Designing a minibinder against an MD-2-related lipid-recognition domain-containing protein from Pleocyemata

Target sequence: MRILLFLLLASYVSATVFQDCGSVGSDVTFIVEGCDVPPCLLQRGTIIPTIIDFIPSANSDTLTNAITGNLGGIDVPWPGMDPDACHFTTCPITAGTKTHWEMPVEILAEYPEISTVVTFKLLDSSGASQSCILMPVTLV

Starting binder sequence: QPEFTDDYLENYGREVQEETSLEENLENLIKLVEAVAKSGKLHPKNKEEFLKAYLELREKIKKEQ

Predicted structure:
């Protein structure tokens, strides 16, 4: 009964709906805490936990965060992004073995209000997007 | 619930861009970078990409004028 209760509580943390933009990895899932259906409203002055799970299609000693928002047709990197995704998962990644990536995204209180489409890519050592996620956001 | 297809996300991006001028987009880019830089959280590896985005947006504004 207690194990079943934990599973029910865990099921309230549902995956965020997103558009795949060409992931070469498989079984990609995406969670933005507090967001079920985009546009995700990201509160300024908070830290938003984000999770990507995927199964790599190739071995890689490295993994790179490439997180961008579109402003006026130009892809702008998230300025606070740590480009080394190995800080948020275990590297090397192994083909066929599920990879769990978890990163806090800090939304600074000083940020302007922006509505855009954000792209979350995890790039392997060949430059391939193991995961590629499009999601609308609004900074509030 | 909205149906998430390639058409939906493409249309959403277009509608957002049409509501915000290129000048407002440039102002937002500057504010974003300034906020992160003042907090000491601007990652050095991102600087070149910011400069590139800034120059491209400035060029788009020139062409629109």

All structures and binding outcomes described here come from computation rather than measurement.

What happens when the binder's Asn46, in its third helix, is changed to Glu? The mutation is predicted to be harmless. Asn46 hydrogen bonds to the target's backbone at Trp78, Pro79 and Met81, whereas Glu bonds to the backbone at Gly80 and rests against Pro79. This stretch of the target seems to accept either arrangement. The starting design remains the baseline, the best design so far.

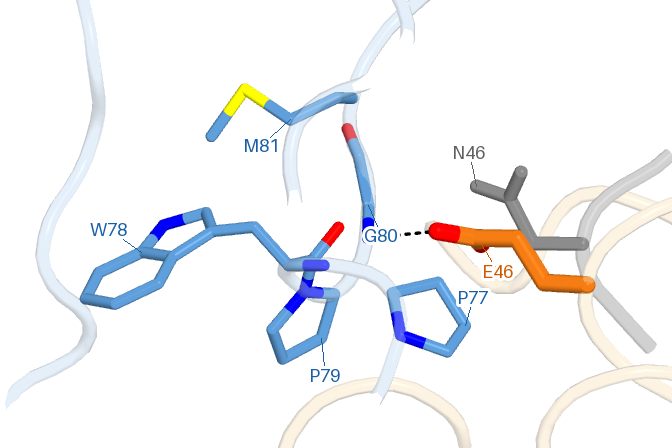
Asn46 to Glu beside target residues Pro77 to Met81, with the old side chain in gray, the new one in orange and the target in blue. Each close-up shows one of several predicted models, with close polar atoms joined by dashes; some don't hold up in repeat predictions, and the text doesn't count them.

How does the binder fare with Leu22 to Phe in the second helix and Leu57 to Tyr in the third? This mutant comes out behind in the prediction and is dropped. Tyr57 gains packing against the target's Leu71 and Ile74 and a hydrogen bond to the Leu71 backbone. However, Phe22 only grazes the target's Gly72, which Leu22 covered, and the binder's Lys60 loses its bond to that glycine's backbone. The rings may disturb the fit around Gly72, though neither can be blamed individually.

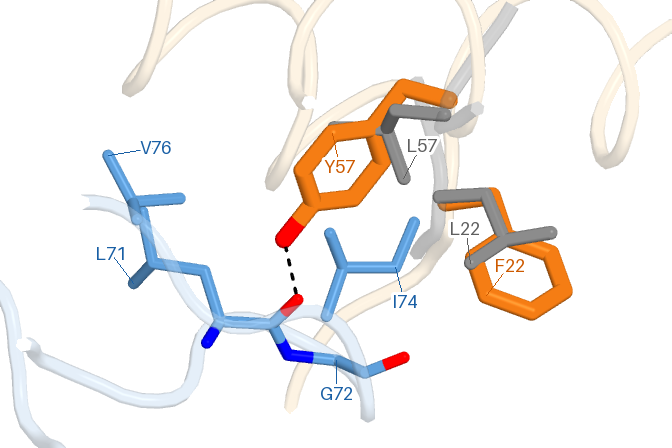
Leu22 to Phe and Leu57 to Tyr near the target's Leu71, Gly72, Ile74 and Val76.

What about Glu49 to Lys together with Glu56 to Asp, both in the binder's third helix? The prediction is essentially unchanged, so the baseline stays. Lys49 lies against the target's Pro77 and Asp56 against its Ile74, just as the glutamates did. Both partners are nonpolar, which may explain why reversing one charge and shortening the other side chain matter so little.

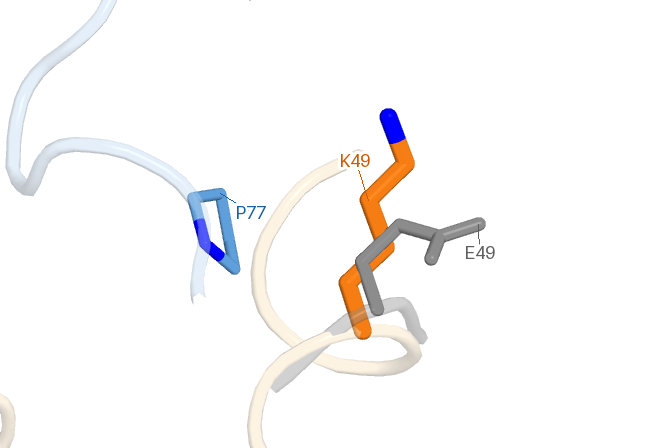
Glu49 to Lys next to the target's Pro77.

Suppose the binder takes Tyr8 to Trp in the first helix and Phe50 to Tyr in the third: how does it do? The pair is predicted to stabilize the complex and enters the baseline. Tyr8 had no lasting contact, but the larger Trp reaches the target's Pro38 and Pro136, and prolines pack well against aromatic rings. Tyr50 gives up the target's Pro79, keeps Val76 and Pro77, and adds a hydrogen bond to the Pro77 backbone. Either mutation could account for the gain.

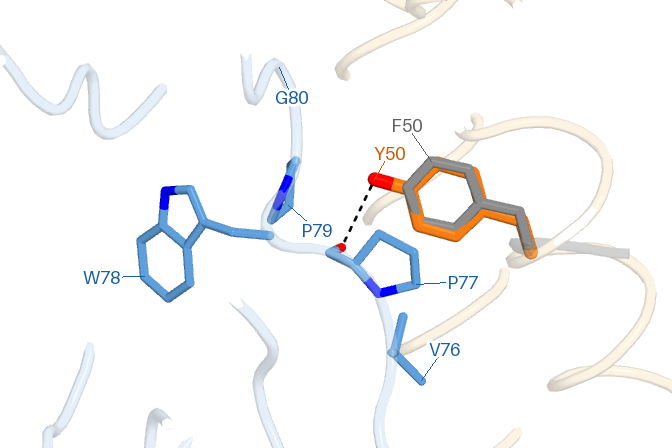
Phe50 to Tyr alongside target residues Val76 to Gly80.

Does Glu49 to Lys make a difference on its own in this baseline? It is predicted to be harmless, with no gain that would justify keeping it. Either side chain leans on the target's Pro77, suggesting that the contact depends on the hydrocarbon stem they share and not on the charged tip.

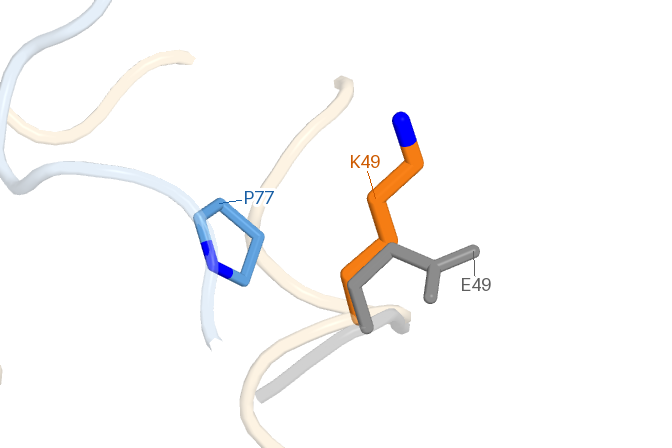
Glu49 to Lys against the target's Pro77.

What follows from changing Gly13 to Gln in the binder's first helix? The mutation is predicted to be helpful and is carried forward. Glycine has no side chain and made no consistent contact, while Gln extends to Val117 on a target strand. Filling that space is a likely benefit, and Gln also favors a helix more than glycine does.

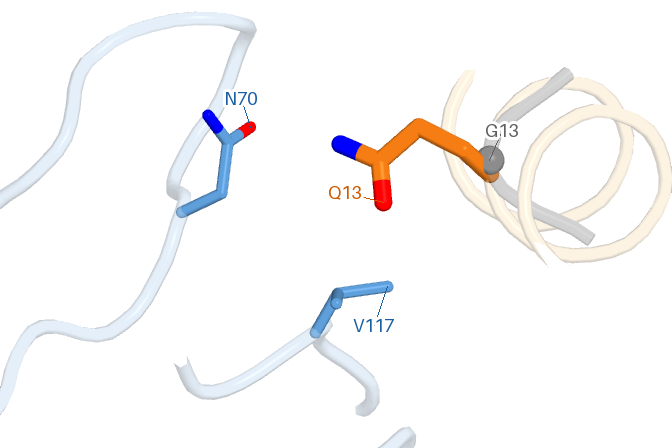
Gln in place of Gly13, near the target's Asn70 and Val117.

How does the complex respond to Ala53 to Phe in the binder's third helix? This mutation is predicted to be harmful and is discarded. Ala53 only brushed the target's Ile74 and Val76, whereas Phe packs against both and against Pro77. Elsewhere, though, the binder's His43 and Lys45 leave the target's Pro83, and its Tyr12 loses a hydrogen bond to the backbone of the target's Val137. The ring may act as a wedge, gaining local contact while shifting the rest of the binder.

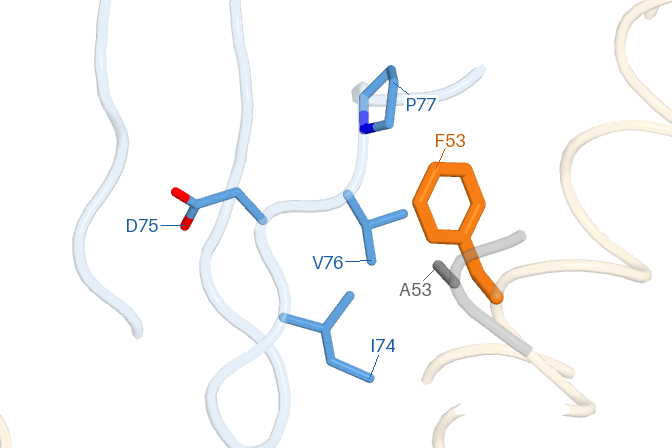
Ala53 to Phe facing target residues Ile74 to Pro77.

What is the effect of Tyr12 to Gln in the binder's first helix, combined with Leu22 to Lys in its second? The mutant comes out far behind in the prediction, and the baseline stands. Tyr12 lay against the target's Pro39, Val117 and Pro136 and bonded to the Val137 backbone, while Leu22 covered the target's Gly72. Neither replacement holds any steady contact. Flexible polar side chains appear to be poor substitutes on these largely nonpolar surfaces, although the loss cannot be divided between them.

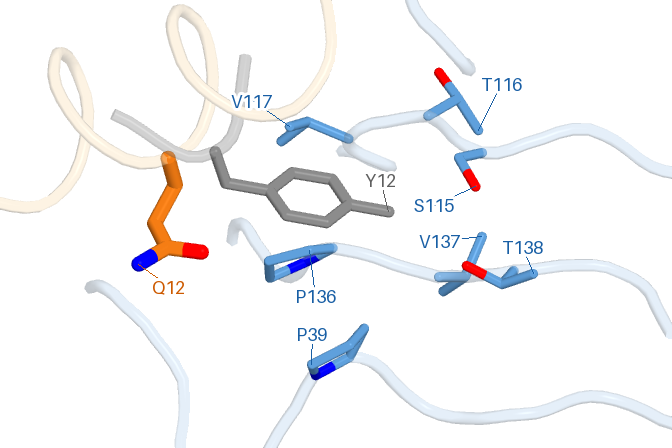
Tyr12 to Gln among the target's Pro39, Val117, Pro136 and Val137.

Where do Leu9 to Ala in the first helix and Glu56 to Ala in the third leave the binder? They put it ahead in the prediction, and both join the baseline. Ala9 lets go of the target's Val117 but keeps Gln19, Leu134 and Pro136. The backbones of the binder's Ala9 and Trp8 now hydrogen bond to the target's Gln19, and Trp8 also reaches its Phe18, so the smaller residue may let the helix settle closer. Ala56 still touches the target's Ile74, now without a charge beside that nonpolar side chain, and could also contribute.

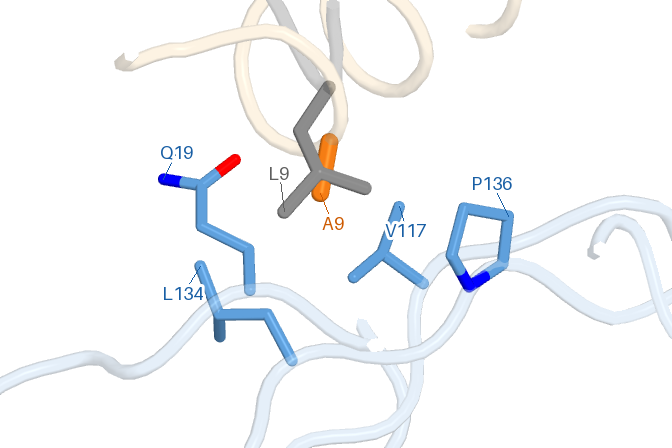
Leu9 to Ala beside the target's Gln19, Val117, Leu134 and Pro136.

Does anything shift with Asp7 to Ser, in the binder's opening loop, plus Asn46 to Gln? The predicted result is about the same, and neither is kept. Position 7 hardly reaches the target's Gln19 with either residue. Gln46 stays against the target's Pro77 and trades a backbone hydrogen bond at Met81 for bonds at Trp78 and Gly80, apparently an even exchange.

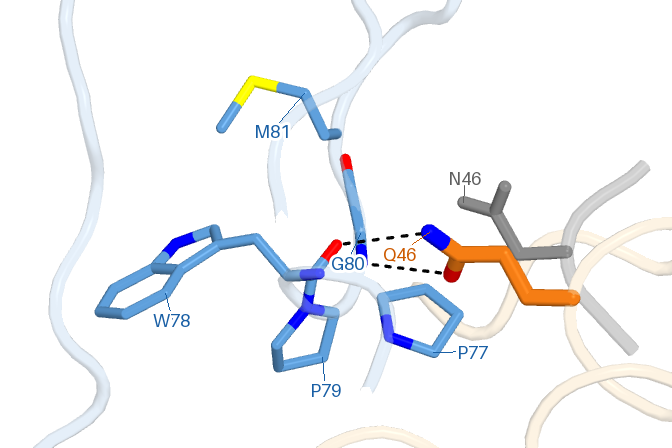
Asn46 to Gln along target residues Pro77 to Met81.

How does the binder's Asn46 to Glu behave in the present baseline? Again it is predicted to be harmless, and Asn stays. Glu moves from the target's Pro77 to Pro79, and its backbone partner is Gly80 instead of Met81. The target loop offers several backbone groups, which may be why different polar side chains serve equally well.

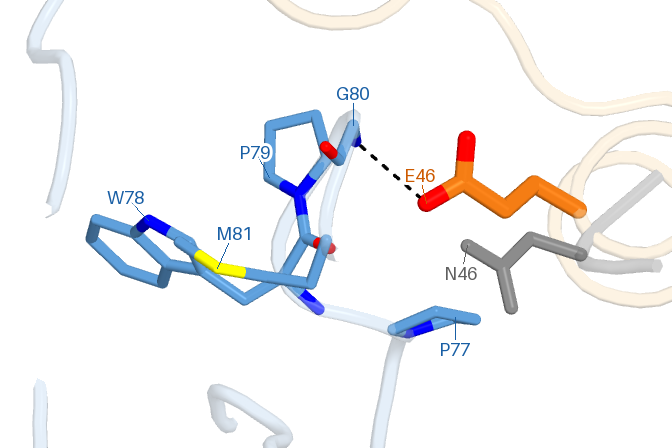
Glu replacing Asn46, with the target's Pro77, Pro79, Gly80 and Met81.

What does Leu29 to Ile do in the binder's second helix? It is predicted to destabilize the complex severely and is rejected. Both isomers touch the target's Leu71 and Val76, and the only visible loss is a hydrogen bond from the binder's Asn25 to the backbone of the target's Gly72. The contacts do not explain so large an effect. Ile branches closer to the backbone, which might suit this helix or its packing poorly.

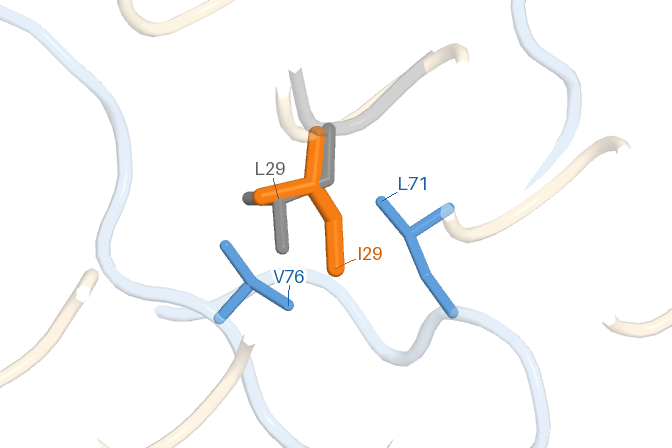
Leu29 to Ile opposite the target's Leu71 and Val76.

What if Lys31, further along the same binder helix, is changed to Thr? The prediction barely moves, and the baseline keeps Lys. Thr rests on the target's Pro112 as Lys did, with no other contact changing, so neither length nor positive charge seems necessary here.

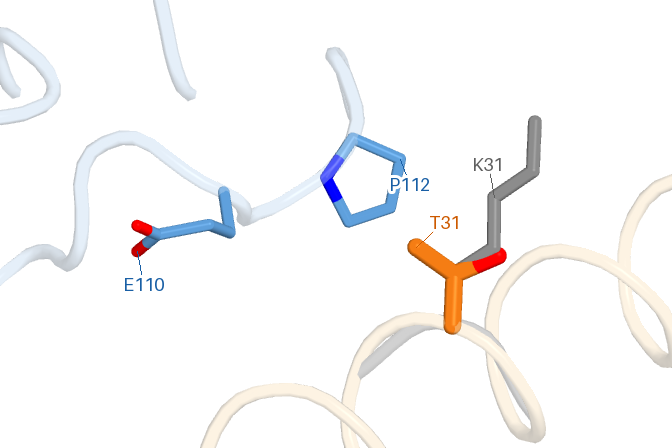
Lys31 to Thr near the target's Glu110 and Pro112.

How does Gln17 to Asn play out in the binder's first helix? This mutant comes out ahead in the prediction and becomes the baseline. Gln17 hydrogen bonded to the target's Asn70, while the shorter Asn lies against its Gly72. The binder's Gln13, a helical turn away, gains hydrogen bonds to the target's Thr116 and the Val117 backbone. The benefit may therefore be indirect, with the shorter side chain letting its neighbor sit better.

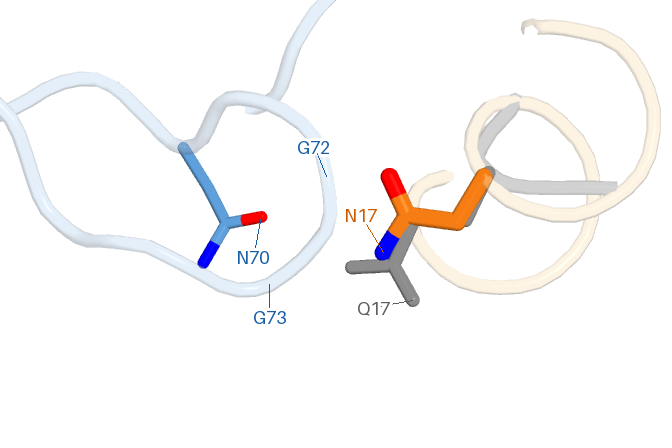
Gln17 to Asn beside the target's Asn70, Gly72 and Gly73.

What comes of His43 to Arg, in the loop before the binder's third helix, together with Glu49 to Gln? The pair is predicted to be harmless but is not adopted. Arg keeps the contact His made with the target's Pro83 and extends to Asp82, without forming a salt bridge. Gln49 stays on the target's Pro77, while the binder's Asn46 loses its hold on that proline and the Met81 backbone. The gains and losses may simply cancel.

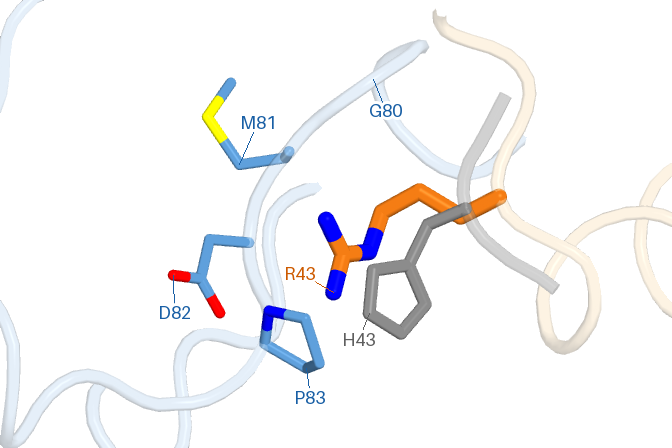
His43 to Arg by target residues Gly80 to Pro83.

Does Asp7 to Asn in the binder's opening loop matter? The predicted outcome is level with the baseline, which keeps Asp. Both residues only skim the target's Gln19, so removing the charge probably has little to act on.

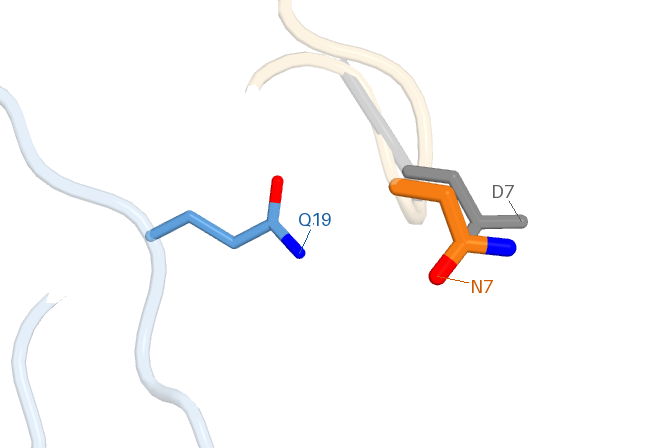
Asp7 to Asn near the target's Gln19.

How do the binder's Lys31 to Thr and His43 to Arg behave together? They leave the prediction about where it was, and the baseline holds. Thr31 retains the target's Pro112, and Arg43 spreads beyond Pro83 to Met81 and Asp82. Meanwhile the binder's Lys41 and Lys45 lose their packing on the target's Glu106 and Pro83, respectively. Contacts along this edge appear to be interchangeable.

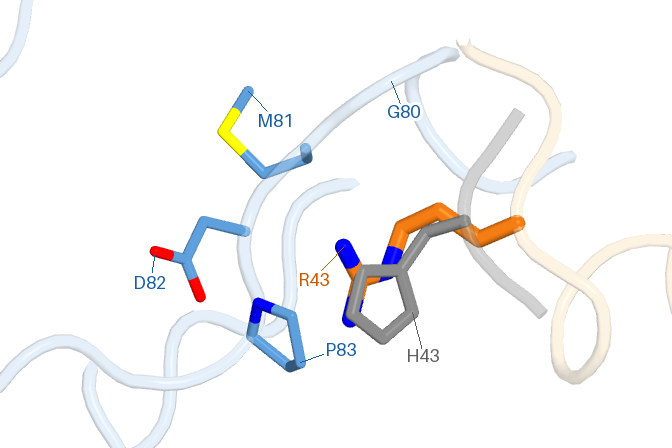
Arg in place of His43, with the target's Met81, Asp82 and Pro83.

What results from Ala9 to Lys with Glu10 to Tyr in the binder's first helix? The combination is predicted to be very harmful and is set aside. Lys9 still touches the target's Gln19 and Leu134 but loses Pro136, and the binder's backbone at positions 8 and 9 no longer bonds to Gln19. Glu10 had hydrogen bonded to that glutamine and touched Leu134, whereas Tyr finds no lasting partner. Either larger residue may be pushing the helix off this close-fitting site.

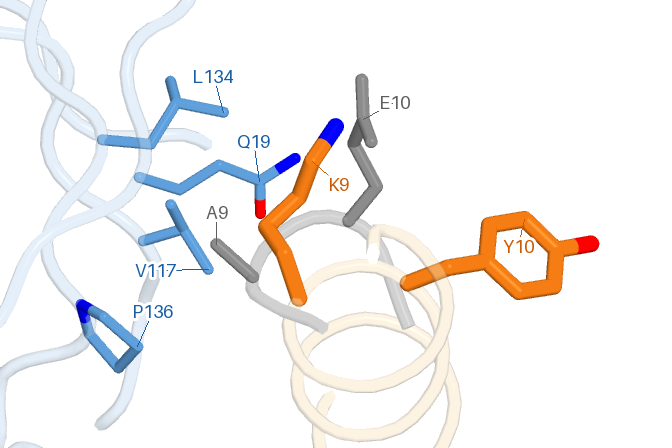
Ala9 to Lys and Glu10 to Tyr facing the target's Gln19, Val117, Leu134 and Pro136.

And how does the binder fare with Lys45 to Ile and Asn46 to Tyr in its third helix? The pair is predicted to be harmless, leaving the baseline in place. Ile45 meets the target's Pro83 as Lys did. Tyr46 gives up the hydrogen bond to the target's Met81 backbone and packs against Pro77, Met81 and Pro83, so nonpolar contact can apparently stand in for polar bonding here.

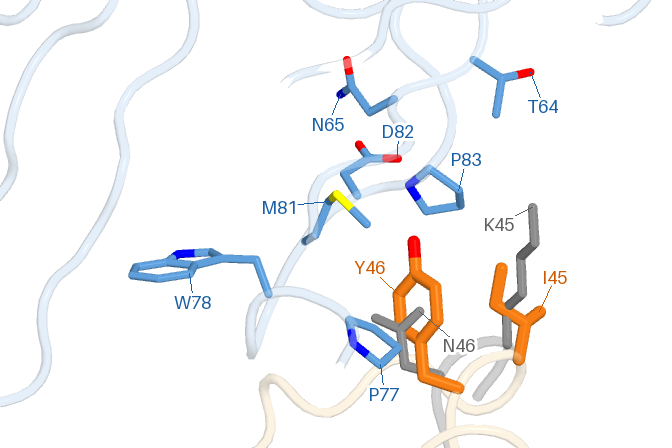
Lys45 to Ile and Asn46 to Tyr near the target's Pro77, Met81 and Pro83.

The best design overall carries Tyr8 to Trp, Leu9 to Ala, Gly13 to Gln, Gln17 to Asn, Phe50 to Tyr and Glu56 to Ala. It comes out far ahead of the starting design in the prediction, with a confidently modelled interface.

Final binder sequence: QPEFTDDWAENYQREVNEETSLEENLENLIKLVEAVAKSGKLHPKNKEEYLKAYLALREKIKKEQ

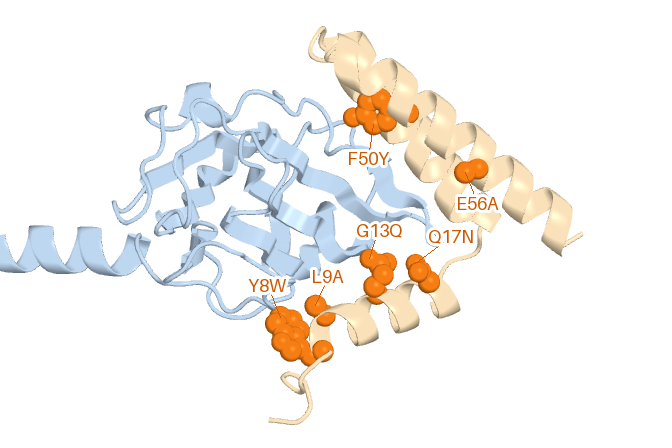
The whole final complex, with the target in pale blue, the binder in pale orange and the side chains that differ from the start as orange spheres.

So what does this target want from a binder? In the binder's first helix, the predictions favor aromatic residues at positions 8 and 12 against the target's Pro136 and its surroundings, and a small residue at 9 with Glu at 10 beside the target's Gln19. They also favor Gln13 reaching the target's Thr116 and Val117, with the shorter Asn at 17. In the other helices, they favor Leu22 over the target's Gly72, Leu29 against its Leu71 and Val76, Tyr50 along its Val76 to Trp78, and Ala at 53 and 56 near its Ile74. The preferences at 8, 9, 10, 12, 22, 50 and 56 rest on paired mutations and are less certain individually.

Binder positions 7, 31, 43, 45, 46 and 49 tolerate every replacement tried, with no predicted gain. The predictions argue against Ile at 29 and a bulky ring at 53 and, in the pairs tested, against larger residues at 9 and 10, rings at 22 and 57, and flexible polar residues at 12 and 22. Across these mutants, they favor side chains that let the helices sit snugly over those that merely add local contact.